# Side-chain swaps in an antibody against YagA

The target was the YagA protein from Enterobacterales: MKVLTFKNDTVSVGDVFVSSWGYEQTNVTFYQVLSVHGKKTVTVREIRANSEYTDSMVGFKTPVLNDFTGECFKRQIKDFGDELAIKIEDFETAYKTLPEEKHRFSSYY

The starting antibody Fv had a heavy chain (HC) and a light chain (LC), each numbered sequentially: VH: QVQLVQSGAEVKKPGASVKVSCKASGYPFTAHFIEWVRQAPRQGLEWMGEILAQSGFTRLNQKFKDRVTMTRDTSTSTVYMELSSLRSEDTAVYYCARGRTRIEFDYWGQGTLVTVSS VL: DIVMTQTPLSLSVTPGQPASISCRSSQSLELSVNYNGLYWYLHKPGQPPQLLIYEATKRYSGVPDRFSGSGSGTDFTLKISRVEAEDVGVYYCMQIWSSPYTFGGGTKVEIK

Modelled complex:
Amino acid sequence: MKVLTFKNDTVSVGDVFVSSWGYEQTNVTFYQVLSVHGKKTVTVREIRANSEYTDSMVGFKTPVLNDFTGECFKRQIKDFGDELAIKIEDFETAYKTLPEEKHRFSSYY
Amino acid sequence: QVQLVQSGAEVKKPGASVKVSCKASGYPFTAHFIEWVRQAPRQGLEWMGEILAQSGFTRLNQKFKDRVTMTRDTSTSTVYMELSSLRSEDTAVYYCARGRTRIEFDYWGQGTLVTVSS
Amino acid sequence: DIVMTQTPLSLSVTPGQPASISCRSSQSLELSVNYNGLYWYLHKPGQPPQLLIYEATKRYSGVPDRFSGSGSGTDFTLKISRVEAEDVGVYYCMQIWSSPYTFGGGTKVEIK
């Protein structure tokens, strides 16, 4: 199985990236690696998330592996040393996360 | 290497405002929150609020909501915290810290002493 | 607001001896998958706070293994198996379960 190697981390098929974004609330979006290419390129696709609430409109999200939505796309990984990141859109950057890690979100206006 | 560098110490009179800056480097600035925490003399740590660098979305401790404004400039990777209507009890060291959604407050700025005196 | 209560308020420890610090929250910090929104920080004199333990039990990168966190729900403990001179400072627990995020009152650790 091919593995991309970086300064302090690696990336392989099945790994997950997460972004936090939003203007009136915080949204959390997960992307799973479908394939790796060259030295720093991945094909990713959005996956759905589980939500666990700590209040009526706030809580934590975790990824549901292999529960894909939308279309796949290619991105180059940027190595910041302590984190690996991919740019999803101009307003959205995702970083590598472990699948069991919980990520804060809010959904109130 | 992750760094948060804050603006220098300030002395203010009651009723004035102060604006503290926090310049981030070494990580994907827009992917994470910046948190603000203060410590008054001989007191514990107090969370003031947070800002999502990507959008400018803020969540503020209600104790400060009417007096604190947080903004950011993505072109300079800098966050600003402005506290208005200063009182003597606002004398404190103000810290910024990085808020990752799983490993919280893992890097802190050096602190900014704000002294409010007549 | 979630109230975080630390005990003791101060500890004076002979070098090489263990230390134990308790943190109690006014409500559970545990989610269904055994996640606890509880963190431990050390504030050394002249330095900003530094993260020691995240998610109640996980040691942050670079933190010596003499530090360990345990507990769940409302009762949490930070242990230092052998206190060293560099461990002097004020230890804080913090919850990130719900806003506003709140810290314990601190536990000052000194060398005897």

All structures and binding outcomes described here were predicted by computation, and none was measured.

## HC CDR2 and the CDR1 loops

The first mutant swapped Q to H at position 54 of the HC, and it scored below the starting design. The glutamine had rested against target W21 and F91 and hydrogen-bonded to the backbone of G22 and F91. The mutant could not be placed reliably, but a rigid histidine ring may have fitted this spot less well.

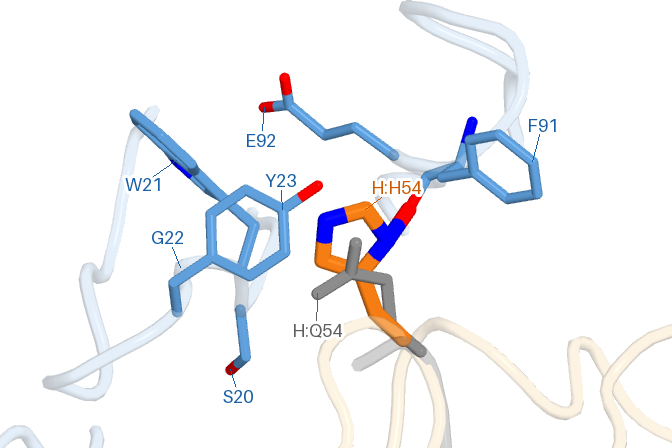
The Q to H swap at HC position 54 near target W21, G22 and F91, with the old side chain gray, the new one orange and target residues blue. Here and below, any dashes link polar atoms that lie close in one sampled model; the text follows the consensus of the predictions, so the two can differ.

Swapping L to R at position 31 of the LC reduced predicted binding. The leucine had lain against target F60 and K102. No dependable binding mode emerged for the mutant, though a positive charge beside the target lysine was a plausible cause of the loss.

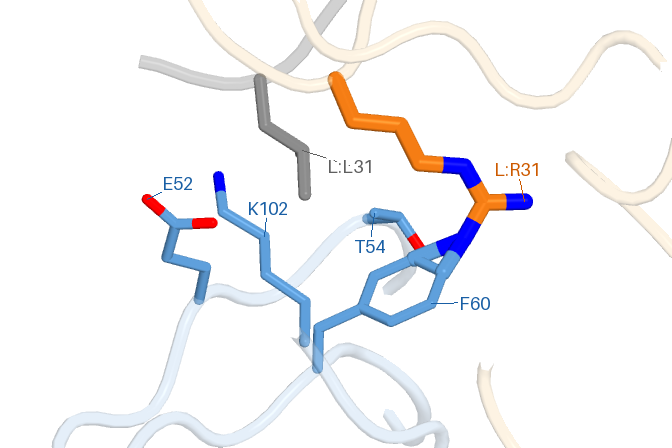
The L to R swap at LC position 31, with target E52, F60 and K102.

The swap of F to R at position 33 of the HC was strongly disfavored by the calculation. The phenylalanine had contacted target T26, with R104 nearby. Losing the ring and bringing like charges together might both have hurt, but the mutant's position on the target was uncertain.

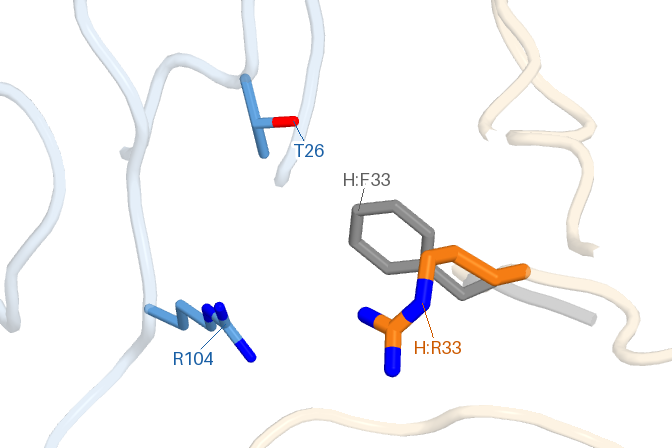
The F to R swap at HC position 33, with target T26 and R104.

A double HC mutant, L to I at position 52 and S to Y at position 55, scored far below the starting design. HC L52 had touched target S20 and W21, while HC S55 had contacted target Y23 and hydrogen-bonded to the G22 backbone. Crowding was possible, but without a trustworthy structure or separate swaps, neither change could be blamed alone.

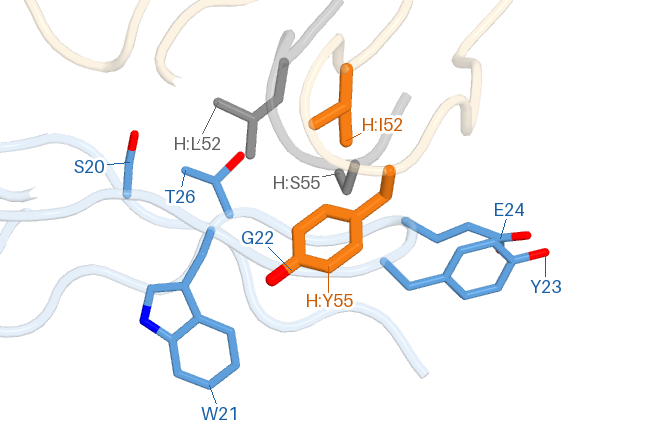
The HC swaps L to I at position 52 and S to Y at position 55, with target S20, W21, G22 and Y23.

## Around target H103, F60 and S20

Combining R to Y at position 59 with T to Y at position 101, both in the HC, was computed to be highly unfavorable. HC R59 had sat near the like charge of target R104, and HC T101 had hydrogen-bonded to target Y95 and H103. The mutant had no reliable placement. Losing the threonine's bonds may have outweighed any relief of repulsion, although the effects were not separated.

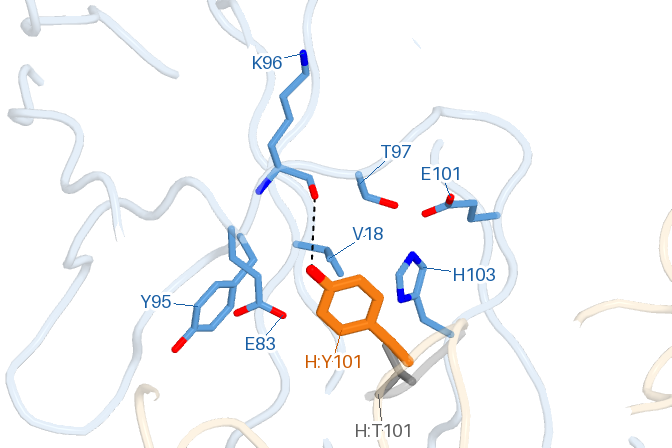
The T to Y swap at HC position 101, with target E83, Y95 and H103.

With G to L at position 37 of the LC, predicted binding was greatly improved. The glycine had made no consistent target contact, whereas the leucine reached target F60, probably burying more of its nonpolar ring. Elsewhere, the LC I96 backbone gained a hydrogen bond to target R104, and HC F57 lost contact with target T26. This mutant became the running best.

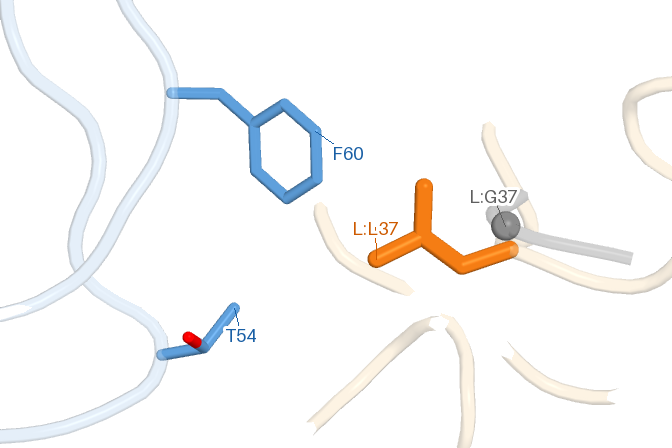
The G to L swap at LC position 37, with target T54 and F60.

The next mutant, S to N at position 55 of the HC, was inferior to the running best by the score. Asparagine kept the hydrogen bond to the target G22 backbone but leaned on G22 instead of Y23, and HC L52 lost contact with target W21. The larger side chain may have disturbed the packing of this loop.

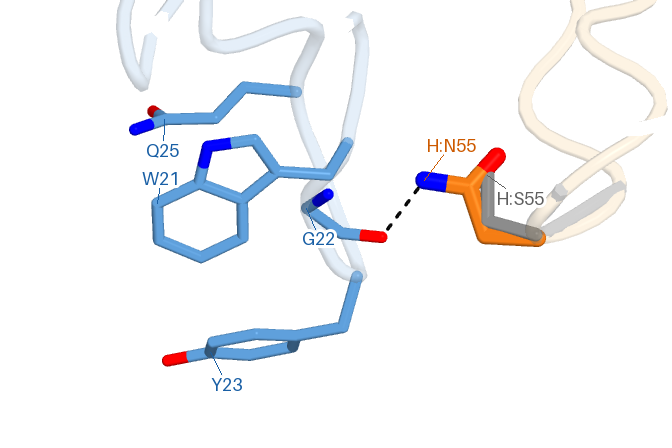
The S to N swap at HC position 55, with target W21, G22 and Y23.

Pairing R to I at position 100 of the HC with L to Y at position 37 of the LC sharply reduced predicted binding. The arginine had formed a salt bridge with target E83, and the leucine had covered target F60. Isoleucine could not supply that charge, and tyrosine may have been too bulky. The modelled complex was too uncertain to apportion the loss.

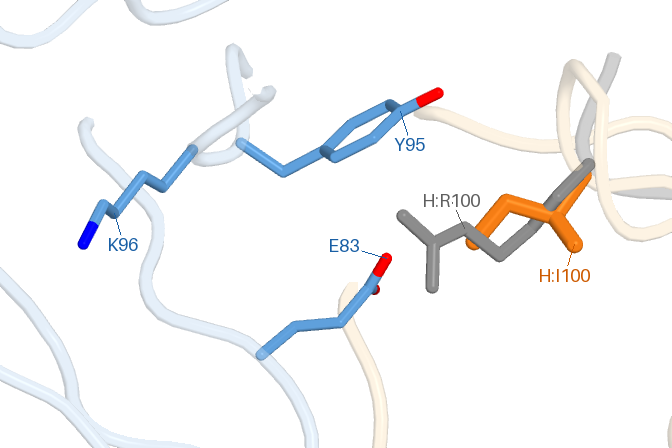
The R to I swap at HC position 100, overlaid on the earlier design's pose, with target E83, Y95 and K96.

The HC mutant carrying L to H at position 52 and I to G at position 103 scored far above the running best. Histidine kept the leucine's contacts with target S20 and W21, reached T26, and hydrogen-bonded to the side chain and backbone of S20. HC I103 had lacked a stable target contact, and the glycine only grazed target R104.

That arginine also gained packing from HC F33 and recovered salt bridges to HC E35 and E50 that had been present in the starting design. Meanwhile, HC T30 and A31 lost their contacts with target T93, and HC S55 lost its bond to target G22. New polar bonds and extra room for target R104 could each have helped. Both swaps were carried forward.

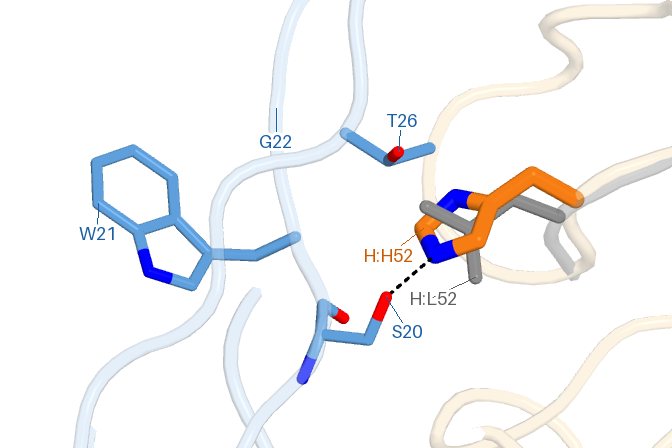
The L to H swap at HC position 52, with target S20, W21 and T26.

## The CDR3 and CDR1 loops

Swapping I to V at position 96 of the LC was computed to be unfavorable. Isoleucine had sat against target F60, which the shorter valine hardly reached. New hydrogen bonds from HC R59 to target T26 and S106 apparently did not make up for the lost nonpolar contact.

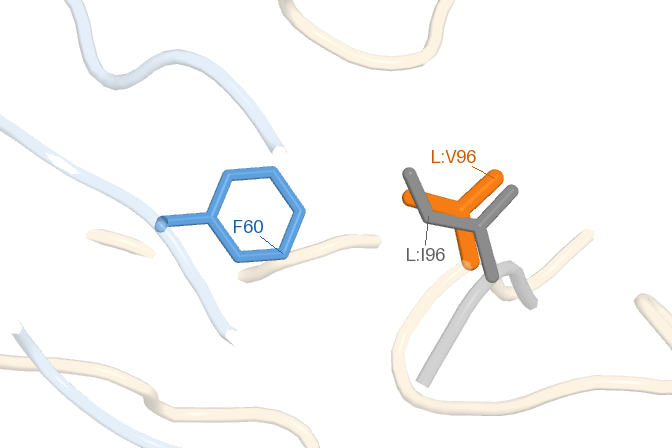
The I to V swap at LC position 96, with target F60.

An HC mutant with G to L at position 26 and R to Y at position 102 scored below the running best. The glycine had brushed target F80, and the leucine made only glancing contact with F80 and D82. Tyrosine gave up the arginine's salt bridge to target E101, while still touching E101 and adding H103. These contacts did not reveal which swap was responsible.

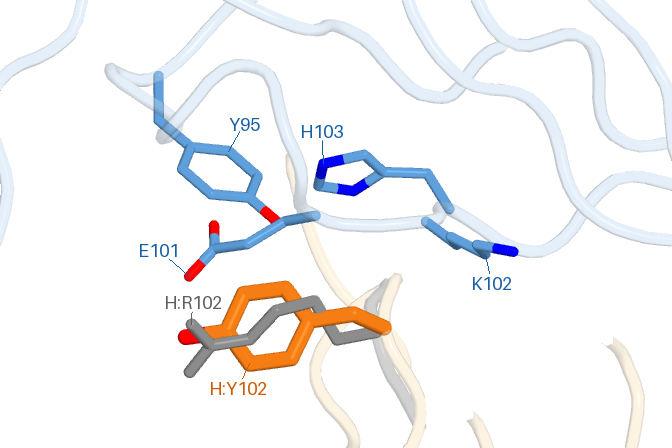
The R to Y swap at HC position 102, with target E101, K102 and H103.

The calculation strongly disfavored H to I at position 32 of the HC together with L to N at position 31 of the LC. Isoleucine stayed against target Y95 but lacked the histidine's hydrogen bond to target E83. Asparagine kept contact with target E52 and hydrogen-bonded to it, but no longer reached F60.

LC S32 also shifted its hydrogen bonding from target K102 to E52, HC Q54 lost its bond to the target F91 backbone, and HC F57 regained target T26. The losses at target E83 and F60 were plausible causes, though neither was isolated.

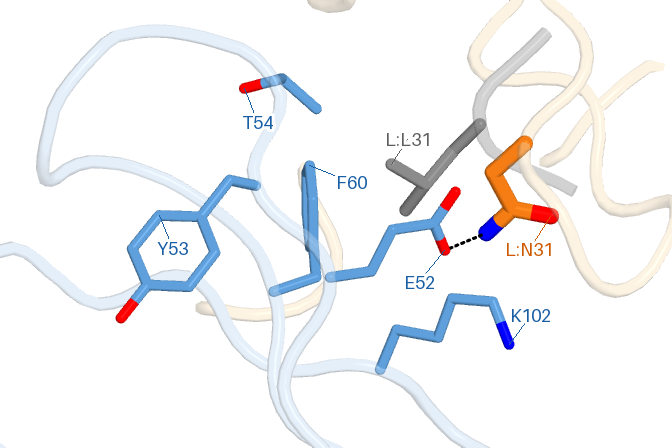
The L to N swap at LC position 31, with target E52, F60 and K102.

On its own, R to T at position 102 of the HC was superior by the score and gave a new running best. Threonine gave up the salt bridge to target E101 and settled against E101 and H103, so the bridge appeared dispensable. Tyrosine had touched the same residues, and the difference between those mutants might have reflected either side-chain size or the accompanying swap at HC position 26.

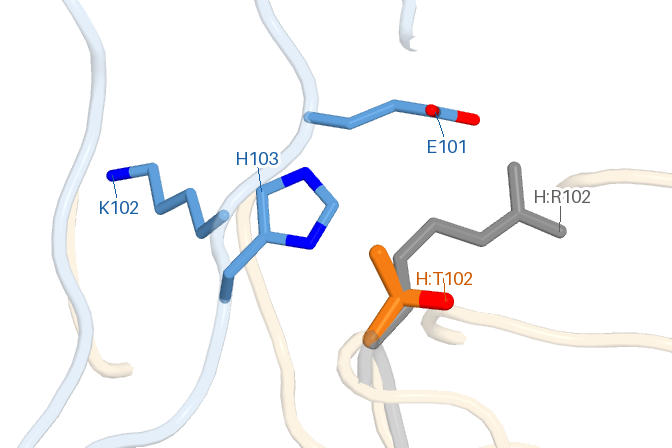
The R to T swap at HC position 102, with target E101, K102 and H103.

Predicted binding was reduced by S to Y at position 32 of the LC. The serine had hydrogen-bonded to target K102, whereas tyrosine merely lay against it. A small, well-placed hydroxyl seemed to suit this lysine better than an aromatic surface.

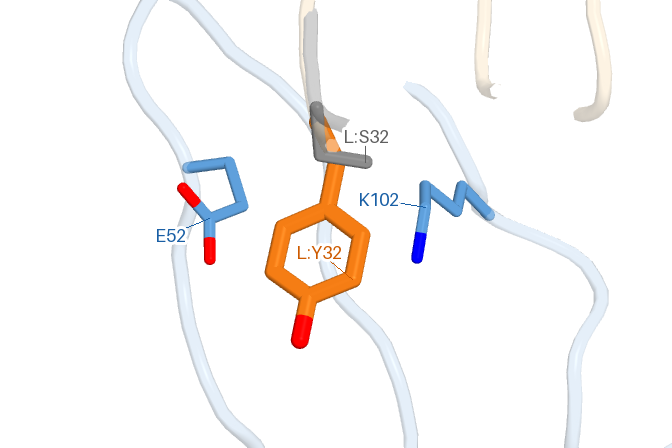
The S to Y swap at LC position 32, with target E52 and K102.

The mutant with P to R at position 28 of the HC was inferior by the score. Proline had fitted against the nonpolar target residues F80 and A85. Arginine kept target F80 and exchanged A85 for T93, but its charge came close to K78, which suggested repulsion.

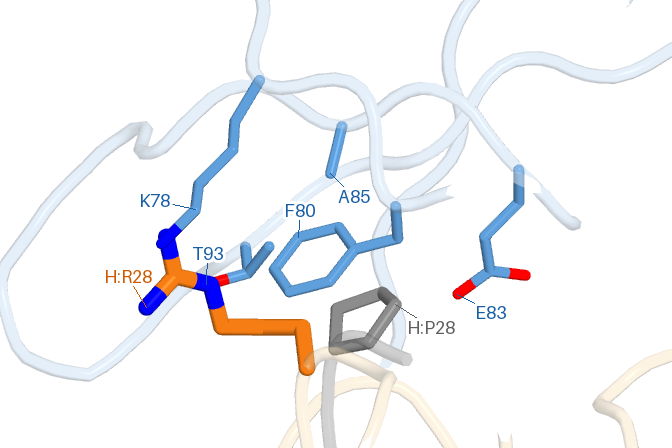
The P to R swap at HC position 28, with target K78, F80, A85 and T93.

## Around target E83, W21 and T54

Swapping R to H at position 100 of the HC left predicted binding essentially unchanged, and the running best kept its arginine. Histidine replaced the salt bridge to target E83 with a hydrogen bond, preserving the contact with target Y95 and the backbone bond to R104. HC A31 also reached target Y95, and the HC G99 backbone bonded to target R104. These gains may have offset the lost charge pair.

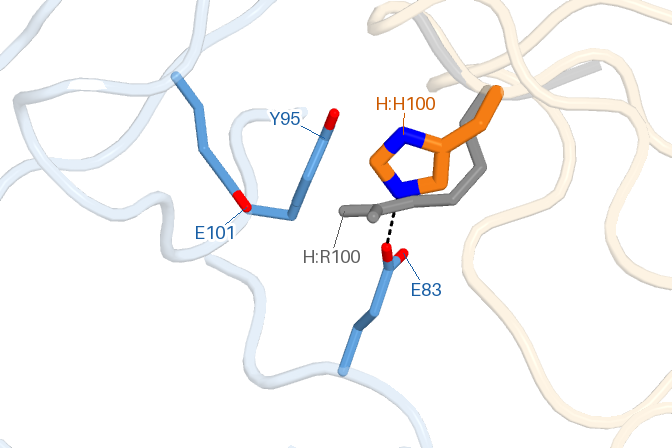
The R to H swap at HC position 100, with target E83 and Y95.

A mutant combining Q to G at position 54 of the HC with W to Y at position 97 of the LC scored about level with the running best and was not kept. Tyrosine preserved the tryptophan's packing and backbone hydrogen bond to target T54. Glycine lost the glutamine's contacts with target W21, G22 and F91.

In addition, HC F33 and H52 drew away from target T26, and HC H52 from target W21. Compensation may have come from HC P28 touching target E83, HC T30 bonding to target T93, and HC S55 bonding to the target G22 backbone.

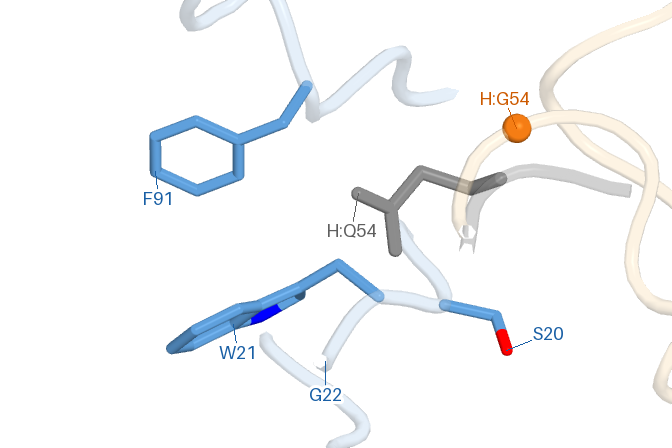
The Q to G swap at HC position 54, with target W21, G22 and F91.

## The whole interface

The overall best design scored far above the start and had a confidently predicted interface. It carried G to L at position 37 of the LC and, in the HC, L to H at position 52, R to T at position 102 and I to G at position 103.

Its sequence was: VH: QVQLVQSGAEVKKPGASVKVSCKASGYPFTAHFIEWVRQAPRQGLEWMGEIHAQSGFTRLNQKFKDRVTMTRDTSTSTVYMELSSLRSEDTAVYYCARGRTTGEFDYWGQGTLVTVSS VL: DIVMTQTPLSLSVTPGQPASISCRSSQSLELSVNYNLLYWYLHKPGQPPQLLIYEATKRYSGVPDRFSGSGSGTDFTLKISRVEAEDVGVYYCMQIWSSPYTFGGGTKVEIK

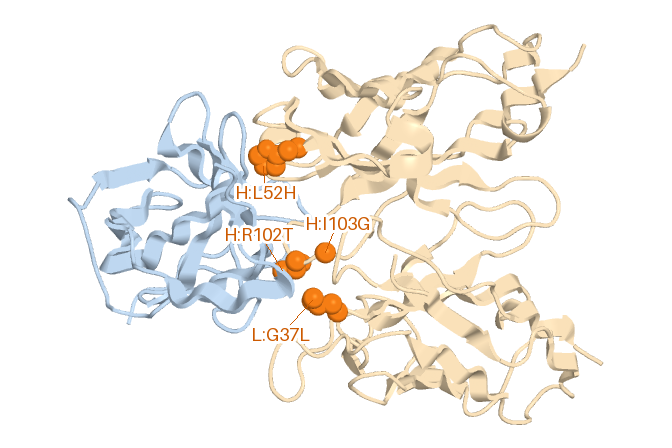
The final complex, with the target pale blue, the binder pale orange and side chains that differ from the start as orange spheres.

The predictions favored aliphatic side chains long enough to reach target F60, supplied by LC L31, L37 and I96. Target R104 was held by acidic HC E35 and E50, aromatic HC F33 and a hydrogen bond from LC Y101. The acidic target patch at D82 and E83 suited basic or hydrogen-bonding partners: HC H32, R98 and either arginine or histidine at HC position 100.

Small polar residues were favored at HC positions 55, 101 and 102 and at LC position 32, while HC H52 and G103 were favored as a pair. The calculation argued against arginine near the target's positive charges at HC positions 28 and 33 and LC position 31, against larger side chains at HC position 55, and against swaps that loosened the packing around target F60.